Interviewer: The target is FliT from Shewanella, the flagellar chaperone for FliD: MHHSQINTQNVVSTLDSLNEQMNEIIRQVTTLSIDNENIDFLVLKLQEFVGQRQLLLEALVADEQFVDRDYLQLQFSLTQACTEKANVFLLDRQALLHAGSNSQRHINVYKSIDANR

The starting design is a 93-residue minibinder: MKSKLKKLDRKNPGFGALFFILLGDPDANTPVAKLVLAYDDALKNPDENEEKIKKLAEEIKSIDVNDVSDEDAYLLGYGKFAVKLVEKIERLS

Where does it sit?

Designer: On a mostly helical surface. The binder's opening loop and first helix lie near target Val43, Gln47 and Leu90, and its fourth helix crosses Leu57, Val61, Arg69, Leu72 and Phe76. Every structure and every gain, loss or tie here is computed, not measured. Mutated residues are always the binder's, and the residues they touch are the target's.

Interviewer: The first step is Ser3 to Leu, Leu8 to Tyr and Leu22 to Lys. Only Leu22 has a steady contact, with Asn87. Is the variant predicted to be stronger or weaker?

Designer: Stronger, so it becomes the running best. Leu3 packs against Val43, Leu90 and Arg93, Lys22 keeps Asn87, and Tyr8 makes no steady contact. Covering hydrophobic surface may help, though the mutations share the credit.

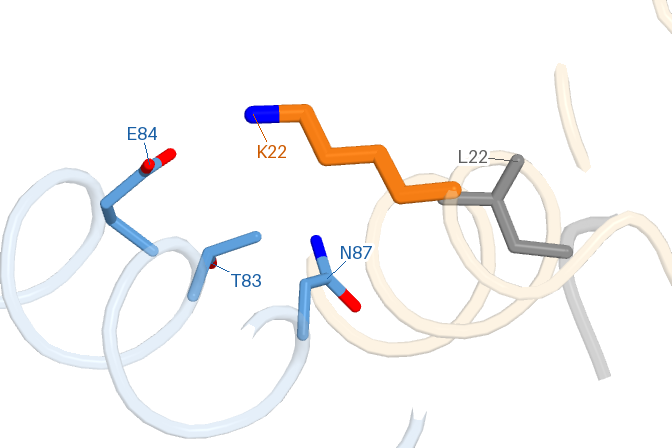
Leu22 to Lys near target Glu84 and Asn87, with the old side chain gray, the new one orange and the target blue. Each close-up shows one of several predicted models, with close polar atoms joined by dashes; only those that persist from model to model count as bonds in the text.

Interviewer: Next are Leu18 to Val, Leu85 to Phe and Lys88 to Gly. Leu18 touches Thr83, and Leu85 touches Val61, Leu72 and Phe76. Lys88 hydrogen-bonds to the backbone of Leu60, Val61, Asp63 and Phe66. Does the modelled binder stick better?

Designer: No, far worse. Phe85 adds Leu57, but Val18 only grazes the target and Gly88 loses those hydrogen bonds. Lysine's amine suits the backbone oxygens where a helix ends, so its removal is a likely cause.

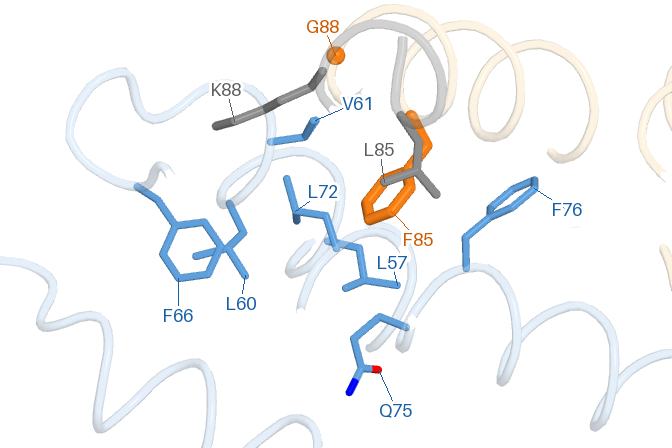
Leu85 to Phe and Lys88 to Gly near target Val61, Phe66 and Phe76.

Interviewer: Take Lys4 to Leu and Lys6 to Tyr. Lys4 brushes the area around Val43, and Lys6 makes a backbone hydrogen bond with Gln47. Is predicted binding more or less avid?

Designer: About equally avid, so the running best stays. Tyr6 packs on Gln47 without the bond, and Leu4 has no steady partner. These loop contacts seem dispensable.

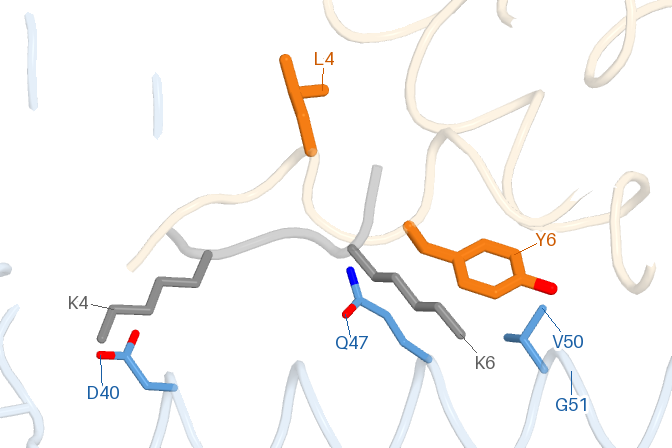
Lys4 to Leu and Lys6 to Tyr near target Asp40 and Gln47.

Interviewer: Now Lys2 to Thr, Lys6 to Asp and Leu92 to Trp. Lys2 grazes Asp40 and Leu97, Lys6 holds Gln47, and Leu92 rests on Val67 and Arg69. True or false: predicted binding is less tight.

Designer: True, by a wide margin. Thr2 and Asp6 lose contact. Trp92 adds Phe66, but the binder shifts and its Ser93 loses a hydrogen bond to target Arg69. The large ring may fit poorly.

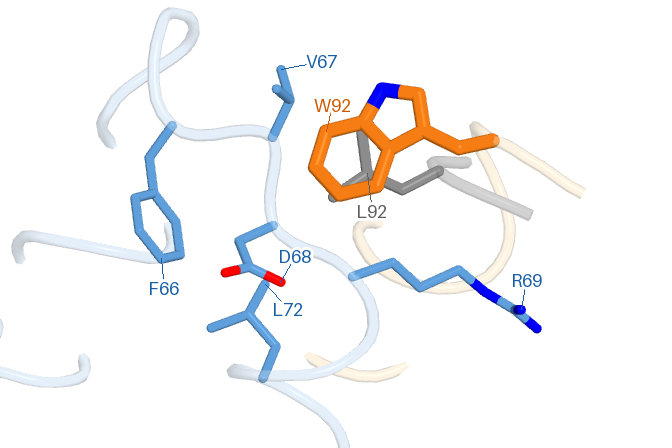
Leu92 to Trp near target Phe66, Val67 and Arg69.

Interviewer: Consider Lys44 to Leu and Phe81 to Thr. Lys44 skims Gln80, while Phe81 covers Gln54, Leu57, Glu58 and Val61. Stronger or weaker in the prediction?

Designer: Weaker. Leu44 still skims Gln80. Thr81 hydrogen-bonds to Gln54 and Glu58 but leaves Leu57 and Val61, and the pose moves. Polar bonds probably cannot replace the ring's packing.

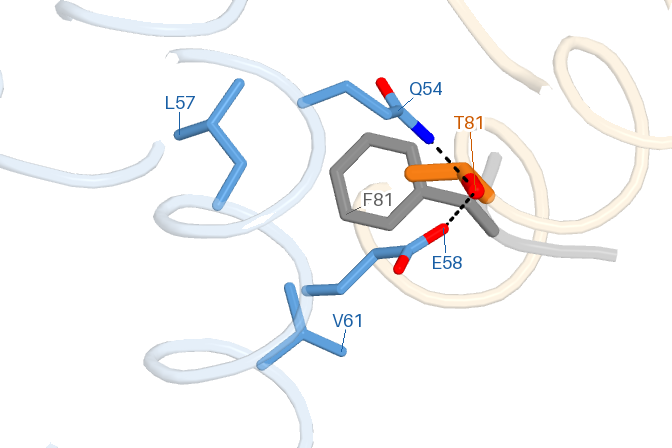
Phe81 to Thr near target Gln54, Leu57, Glu58 and Val61.

Interviewer: What about Leu3 to Ser, Leu18 to Ile and Leu85 to Glu? Those leucines lie by Val43, Thr83 and Phe76, respectively. Is binding expected to improve?

Designer: No, it stays roughly level, and nothing is kept. Ser3 loses contact, Ile18 keeps Thr83, and Glu85 keeps Val61 and Phe76 but not Leu72. The contacts don't explain this tolerance, and it casts doubt on Leu3's role in the first gain.

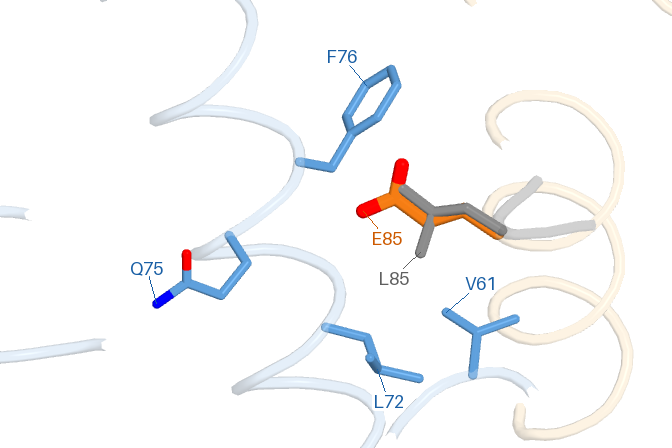
Leu85 to Glu near target Val61, Leu72 and Phe76.

Interviewer: Then Lys2 to Trp, Phe15 to His and Leu92 to Ile. Lys2 is barely engaged, Phe15 touches Thr79 and bonds to Gln54 through the backbone, and Leu92 touches Val67 and Arg69. More or less avid, as computed?

Designer: Less avid. Trp2 finds no partner, and His15 moves to Gly51 and Leu55. Ile92 keeps both neighbors, but binder Ser93 again loses its bond. The shifted pose may be responsible.

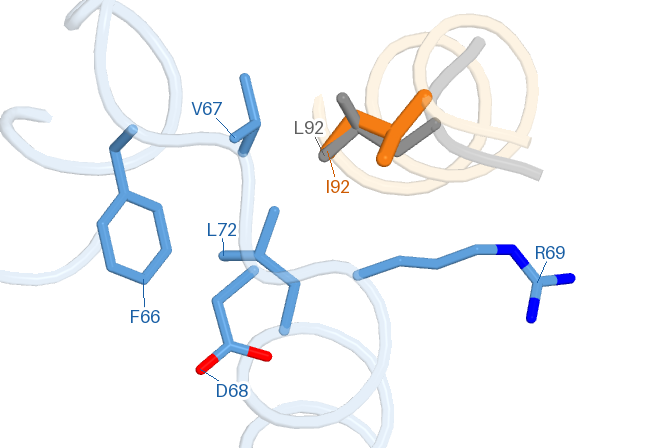
Leu92 to Ile near target Val67 and Arg69.

Interviewer: Next, Phe20 to Asn, Gly77 to Asp and Val86 to Thr. Only Phe20 has a steady contact, with Gln47. True or false: the model has this binding less tightly.

Designer: False, it binds more tightly and becomes the running best. Asp77 hydrogen-bonds to Gln54, despite the like charge of nearby Glu58. Asn20 and Thr86 have no steady partners. The pose shifts, bringing binder Phe81 onto target Phe76 and binder Pro13 onto target Leu55, and that reseating could matter as much as the bond.

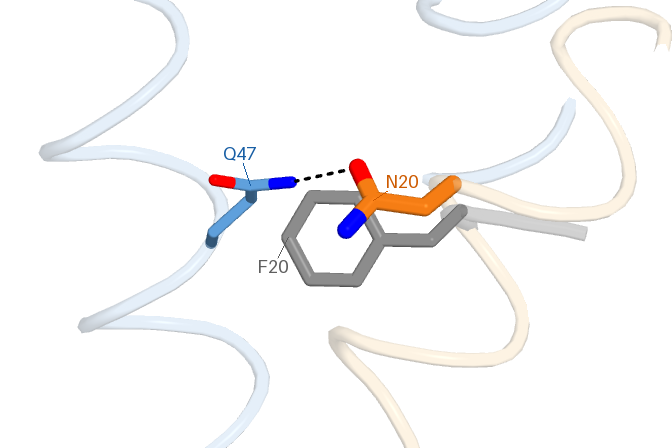
Phe20 to Asn near target Gln47.

Interviewer: Now Lys2 to Arg, Lys4 to Phe and Leu92 to Ala. Both lysines are off the interface, and Leu92 remains on Val67 and Arg69. Is the forecast stronger or weaker?

Designer: Much weaker. Arg2 stays free and Phe4 gains Asp40 and Leu90. Ala92 keeps its neighbors, but the pose changes and binder Ser93 loses its bond. Alanine may fill too little space.

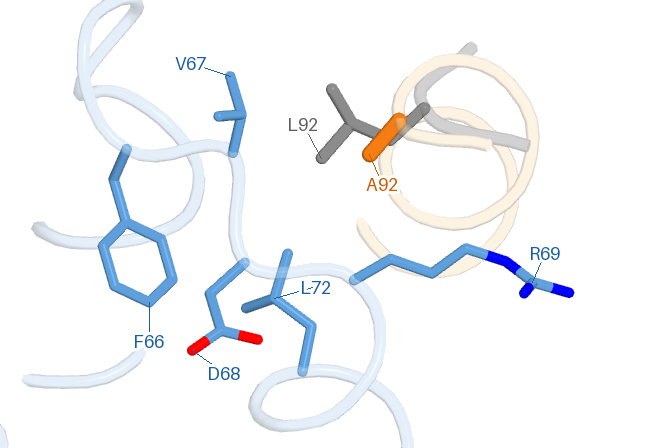
Leu92 to Ala near target Val67 and Arg69.

Interviewer: Take Met1 to Gln, Gly16 to Asp and Ile89 to Arg. Met1 is free, Gly16 grazes Gln47, and Ile89 packs against Arg69, Leu72 and Gln73. Does predicted binding improve?

Designer: No, it gets far worse. Gln1 and Asp16 hardly touch the target. Arg89 hydrogen-bonds to Gln73 but loses Leu72, plausibly a poor trade, especially beside positive Arg69.

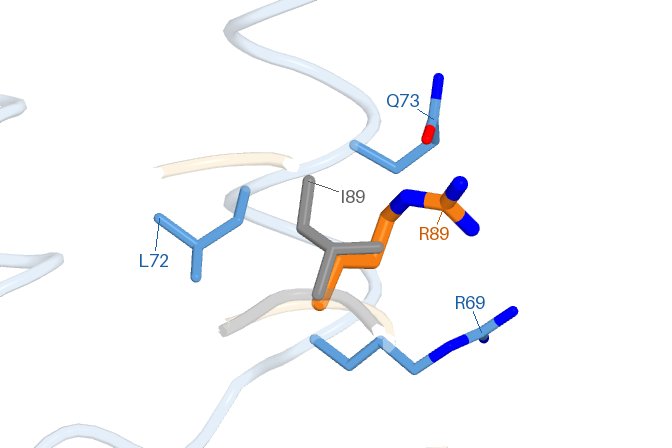
Ile89 to Arg near target Arg69, Leu72 and Gln73.

Interviewer: And Ala82 to Leu with Leu92 to Glu? Ala82 brushes Phe76, and Leu92 sits on Val67 and Arg69. Is the expected avidity higher or lower?

Designer: Lower. Leu82 packs on Phe76 while binder Phe81 loses it, suggesting competition for space. Glu92 keeps both neighbors but forms no salt bridge with Arg69, and binder Ser93 loses its bond.

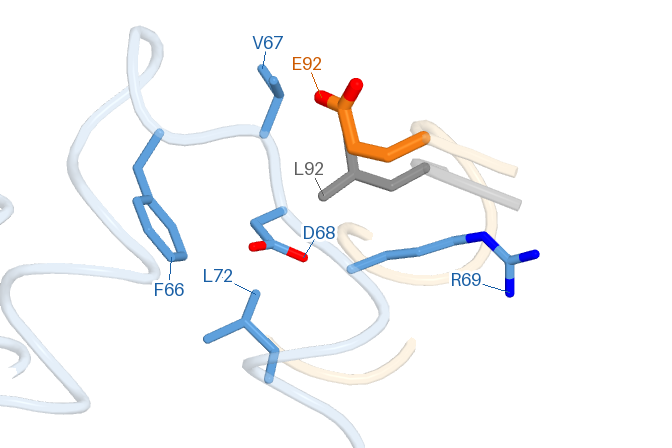
Leu92 to Glu near target Val67 and Arg69.

Interviewer: Next are Asp77 to Leu, Phe81 to Leu and Lys84 to Gln. Asp77 bonds to Gln54, Phe81 spans Gln54, Leu57, Glu58 and Phe76, and Lys84 grazes Val61. True or false: computed binding weakens.

Designer: True, greatly. Leu77 bonds to Gln54 through the backbone, Gln84 still grazes Val61, and Leu81 misses Phe76 in a shifted pose. Hydrophobicity without the ring's reach may be insufficient.

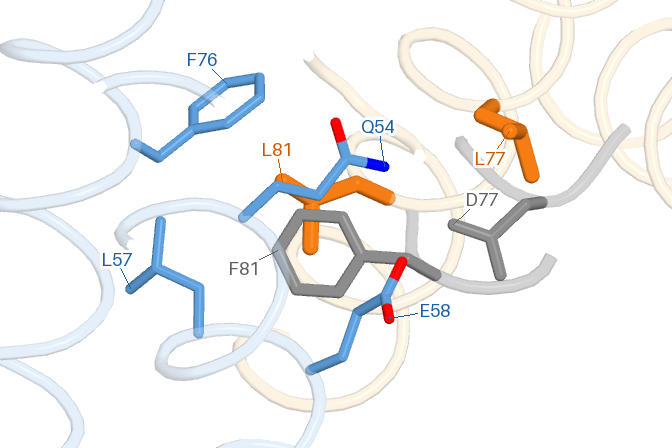
Asp77 to Leu and Phe81 to Leu near target Gln54, Leu57 and Phe76.

Interviewer: Consider Lys2 to Glu, Lys4 to Phe and Leu23 to Tyr. The lysines are free, and Leu23 lies against Leu90 and Leu91. Is it modelled as stronger or weaker?

Designer: Weaker. Glu2 stays free, Phe4 touches Val43, and Tyr23 adds a hydrogen bond to Gln94. However, the binder moves and loses packing on Leu55, Gln73 and Phe76, perhaps outweighing those gains.

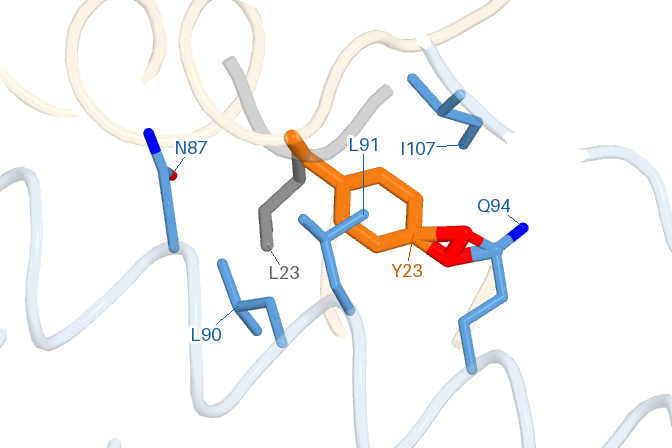
Leu23 to Tyr near target Leu90, Leu91 and Gln94.

Interviewer: Now Asn20 to Phe, Tyr78 to Lys and Ile89 to Phe. Asn20 is free, Tyr78 brushes Gln54, Phe76 and Gln80, and Ile89 touches Arg69, Leu72 and Gln73. Is it predicted to stick better?

Designer: No, much worse. Phe20 only grazes Asn87, and Lys78 only grazes Thr83. Phe89 loses Leu72, as arginine does, hinting that isoleucine's compact shape matters.

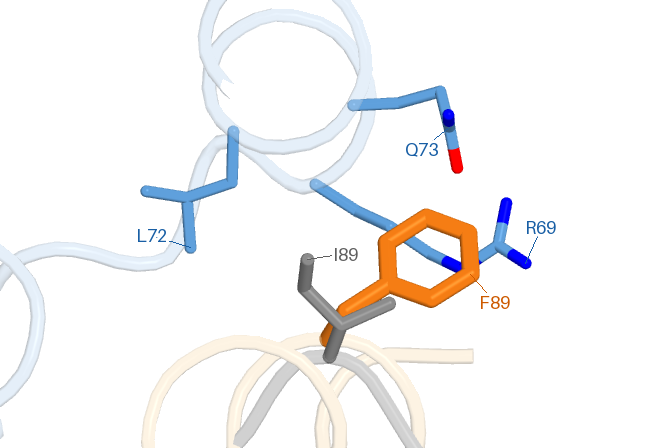
Ile89 to Phe near target Arg69, Leu72 and Gln73.

Interviewer: What about Phe15 to Ala and Lys84 to Arg? Phe15 now packs on Val50, and Lys84 skims Val61. More or less avid in the model?

Designer: More avid, making this the running best. Ala15 packs on Val50 and Gln54, with a backbone hydrogen bond to the latter, and Arg84 forms a salt bridge with Glu58. A small side chain may let the helix settle closer, while arginine may offset the repulsion between binder Asp77 and target Glu58. Neither mutation is tested alone.

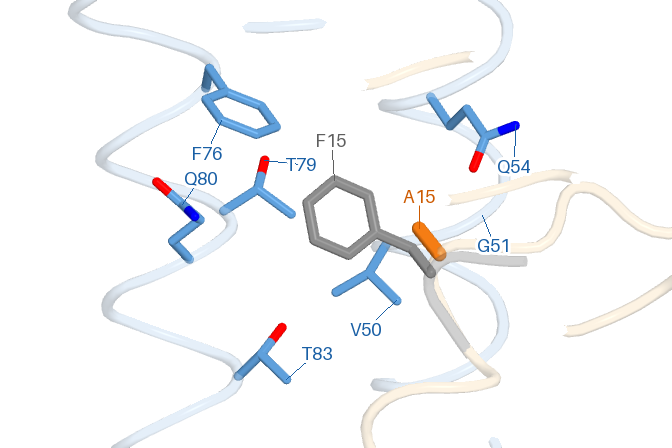
Phe15 to Ala near target Val50 and Gln54.

Interviewer: Then Ala15 to Thr, Phe81 to Leu and Leu85 to Ile. Ala15 holds Val50 and Gln54, while Phe81 and Leu85 both reach Leu57 and Phe76. True or false: predicted binding loosens.

Designer: True, markedly. Thr15 loses contact, Leu81 loses Phe76, and Ile85 loses Leu57. Poorer packing on both helices is the likely cause.

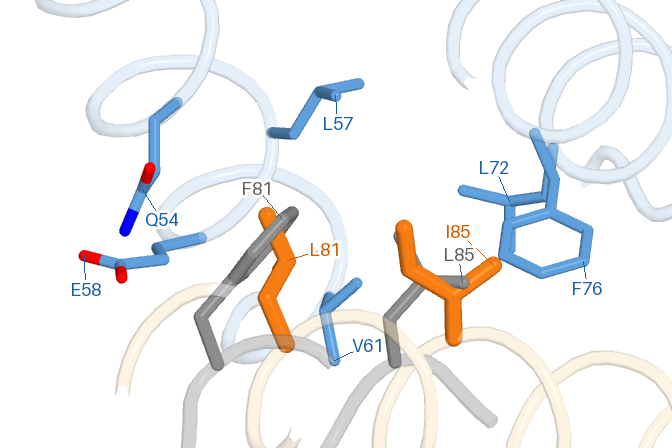
Phe81 to Leu and Leu85 to Ile near target Leu57, Val61 and Phe76.

Interviewer: Take the binder's Asp40 to Asn and Leu92 to His. That aspartate hydrogen-bonds to Gln80, and Leu92 touches Val67 and Arg69. Stronger or weaker, as computed?

Designer: Far weaker, though both new residues keep those contacts. Binder Pro13 loses Gly51 and Gln54, but the contacts don't explain so large a drop.

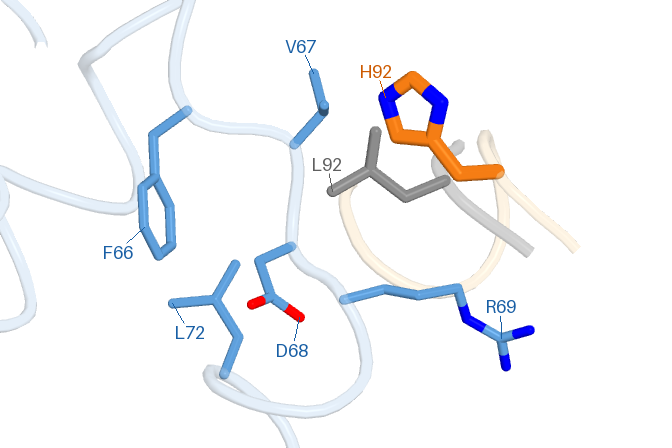
Leu92 to His near target Val67 and Arg69.

Interviewer: Next, Ala15 to Ser, Leu23 to Val and Phe81 to Val. The originals cover Val50 and Gln54, Leu90 and Leu91, and the patch from Gln54 to Phe76, respectively. Is binding expected to improve?

Designer: No, it worsens. Ser15 only brushes Glu48, Val23 only brushes Asn87, and Val81 keeps just Glu58. The valines probably lack the reach.

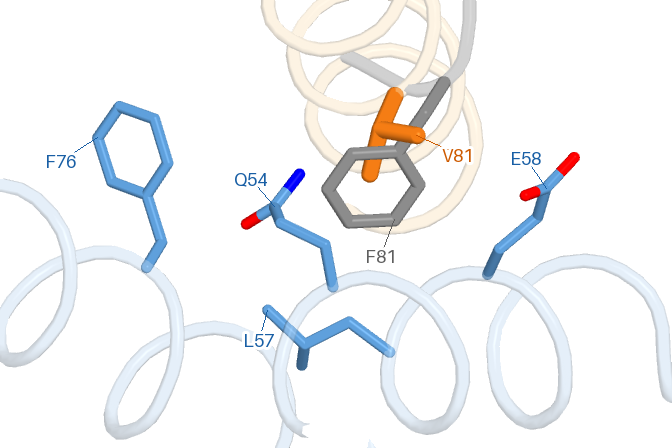
Phe81 to Val near target Leu57, Glu58 and Phe76.

Interviewer: Now Lys4 to Gln, Phe81 to Glu and Lys88 to Met. Lys4 grazes Leu44, Phe81 covers its patch, and Lys88 bonds to the target backbone. Is predicted binding more or less avid?

Designer: Far less, and no reliable pose emerges, so the new contacts are unknown. Methionine lacks lysine's amine, and glutamate would bring negative charge near Glu58. Either could be damaging.

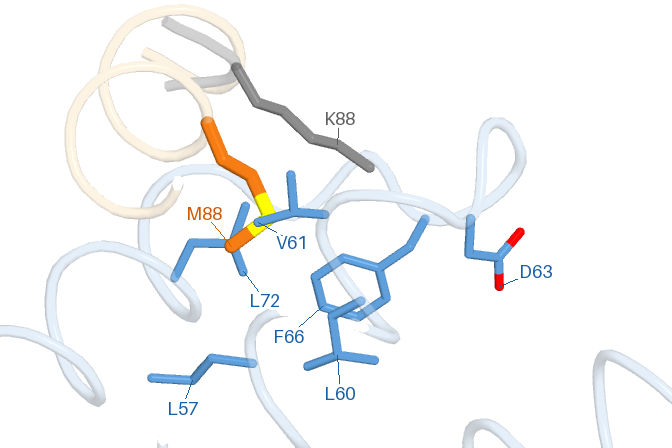
Lys88 to Met, overlaid on the earlier pose, near target Leu60, Val61, Asp63 and Phe66.

Interviewer: Which design comes out best overall?

Designer: The one from step fifteen, predicted to bind far better than the start, with a confident interface. It carries Leu3, Tyr8, Ala15, Asn20, Lys22, Asp77, Arg84 and Thr86: MKLKLKKYDRKNPGAGALFNIKLGDPDANTPVAKLVLAYDDALKNPDENEEKIKKLAEEIKSIDVNDVSDEDAYLLDYGKFAVRLTEKIERLS

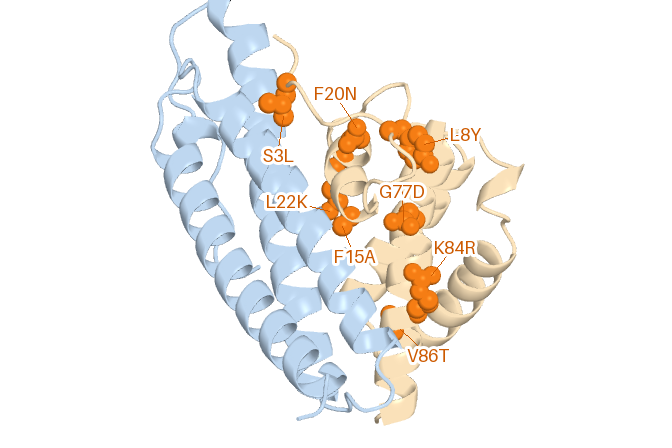
The final complex, with the target pale blue, the binder pale orange and the changed side chains as orange spheres.

Interviewer: What does this target want from a binder?

Designer: With the caveat that mutations always come in groups, the predictions favor an aromatic ring at binder position 81 across target Leu57 and Phe76, and lysine at 88 for the target backbone. They favor Ile89 against target Leu72 and Leu92 against target Val67 and Arg69. On the binder's first helix, they favor small Ala15 and hydrophobic Leu23, while Phe19, never mutated, packs broadly.

Polar partners complete the modelled fit: binder Asn20 with target Gln47, Asp77 with Gln54, Arg84 with Glu58, and Lys22 with Glu84. The binder's opening loop and position 85 tolerate some change. The predictions argue against shrinking Phe81, replacing Lys88, Ile89 or Leu92, and giving up hydrophobic packing for an extra hydrogen bond.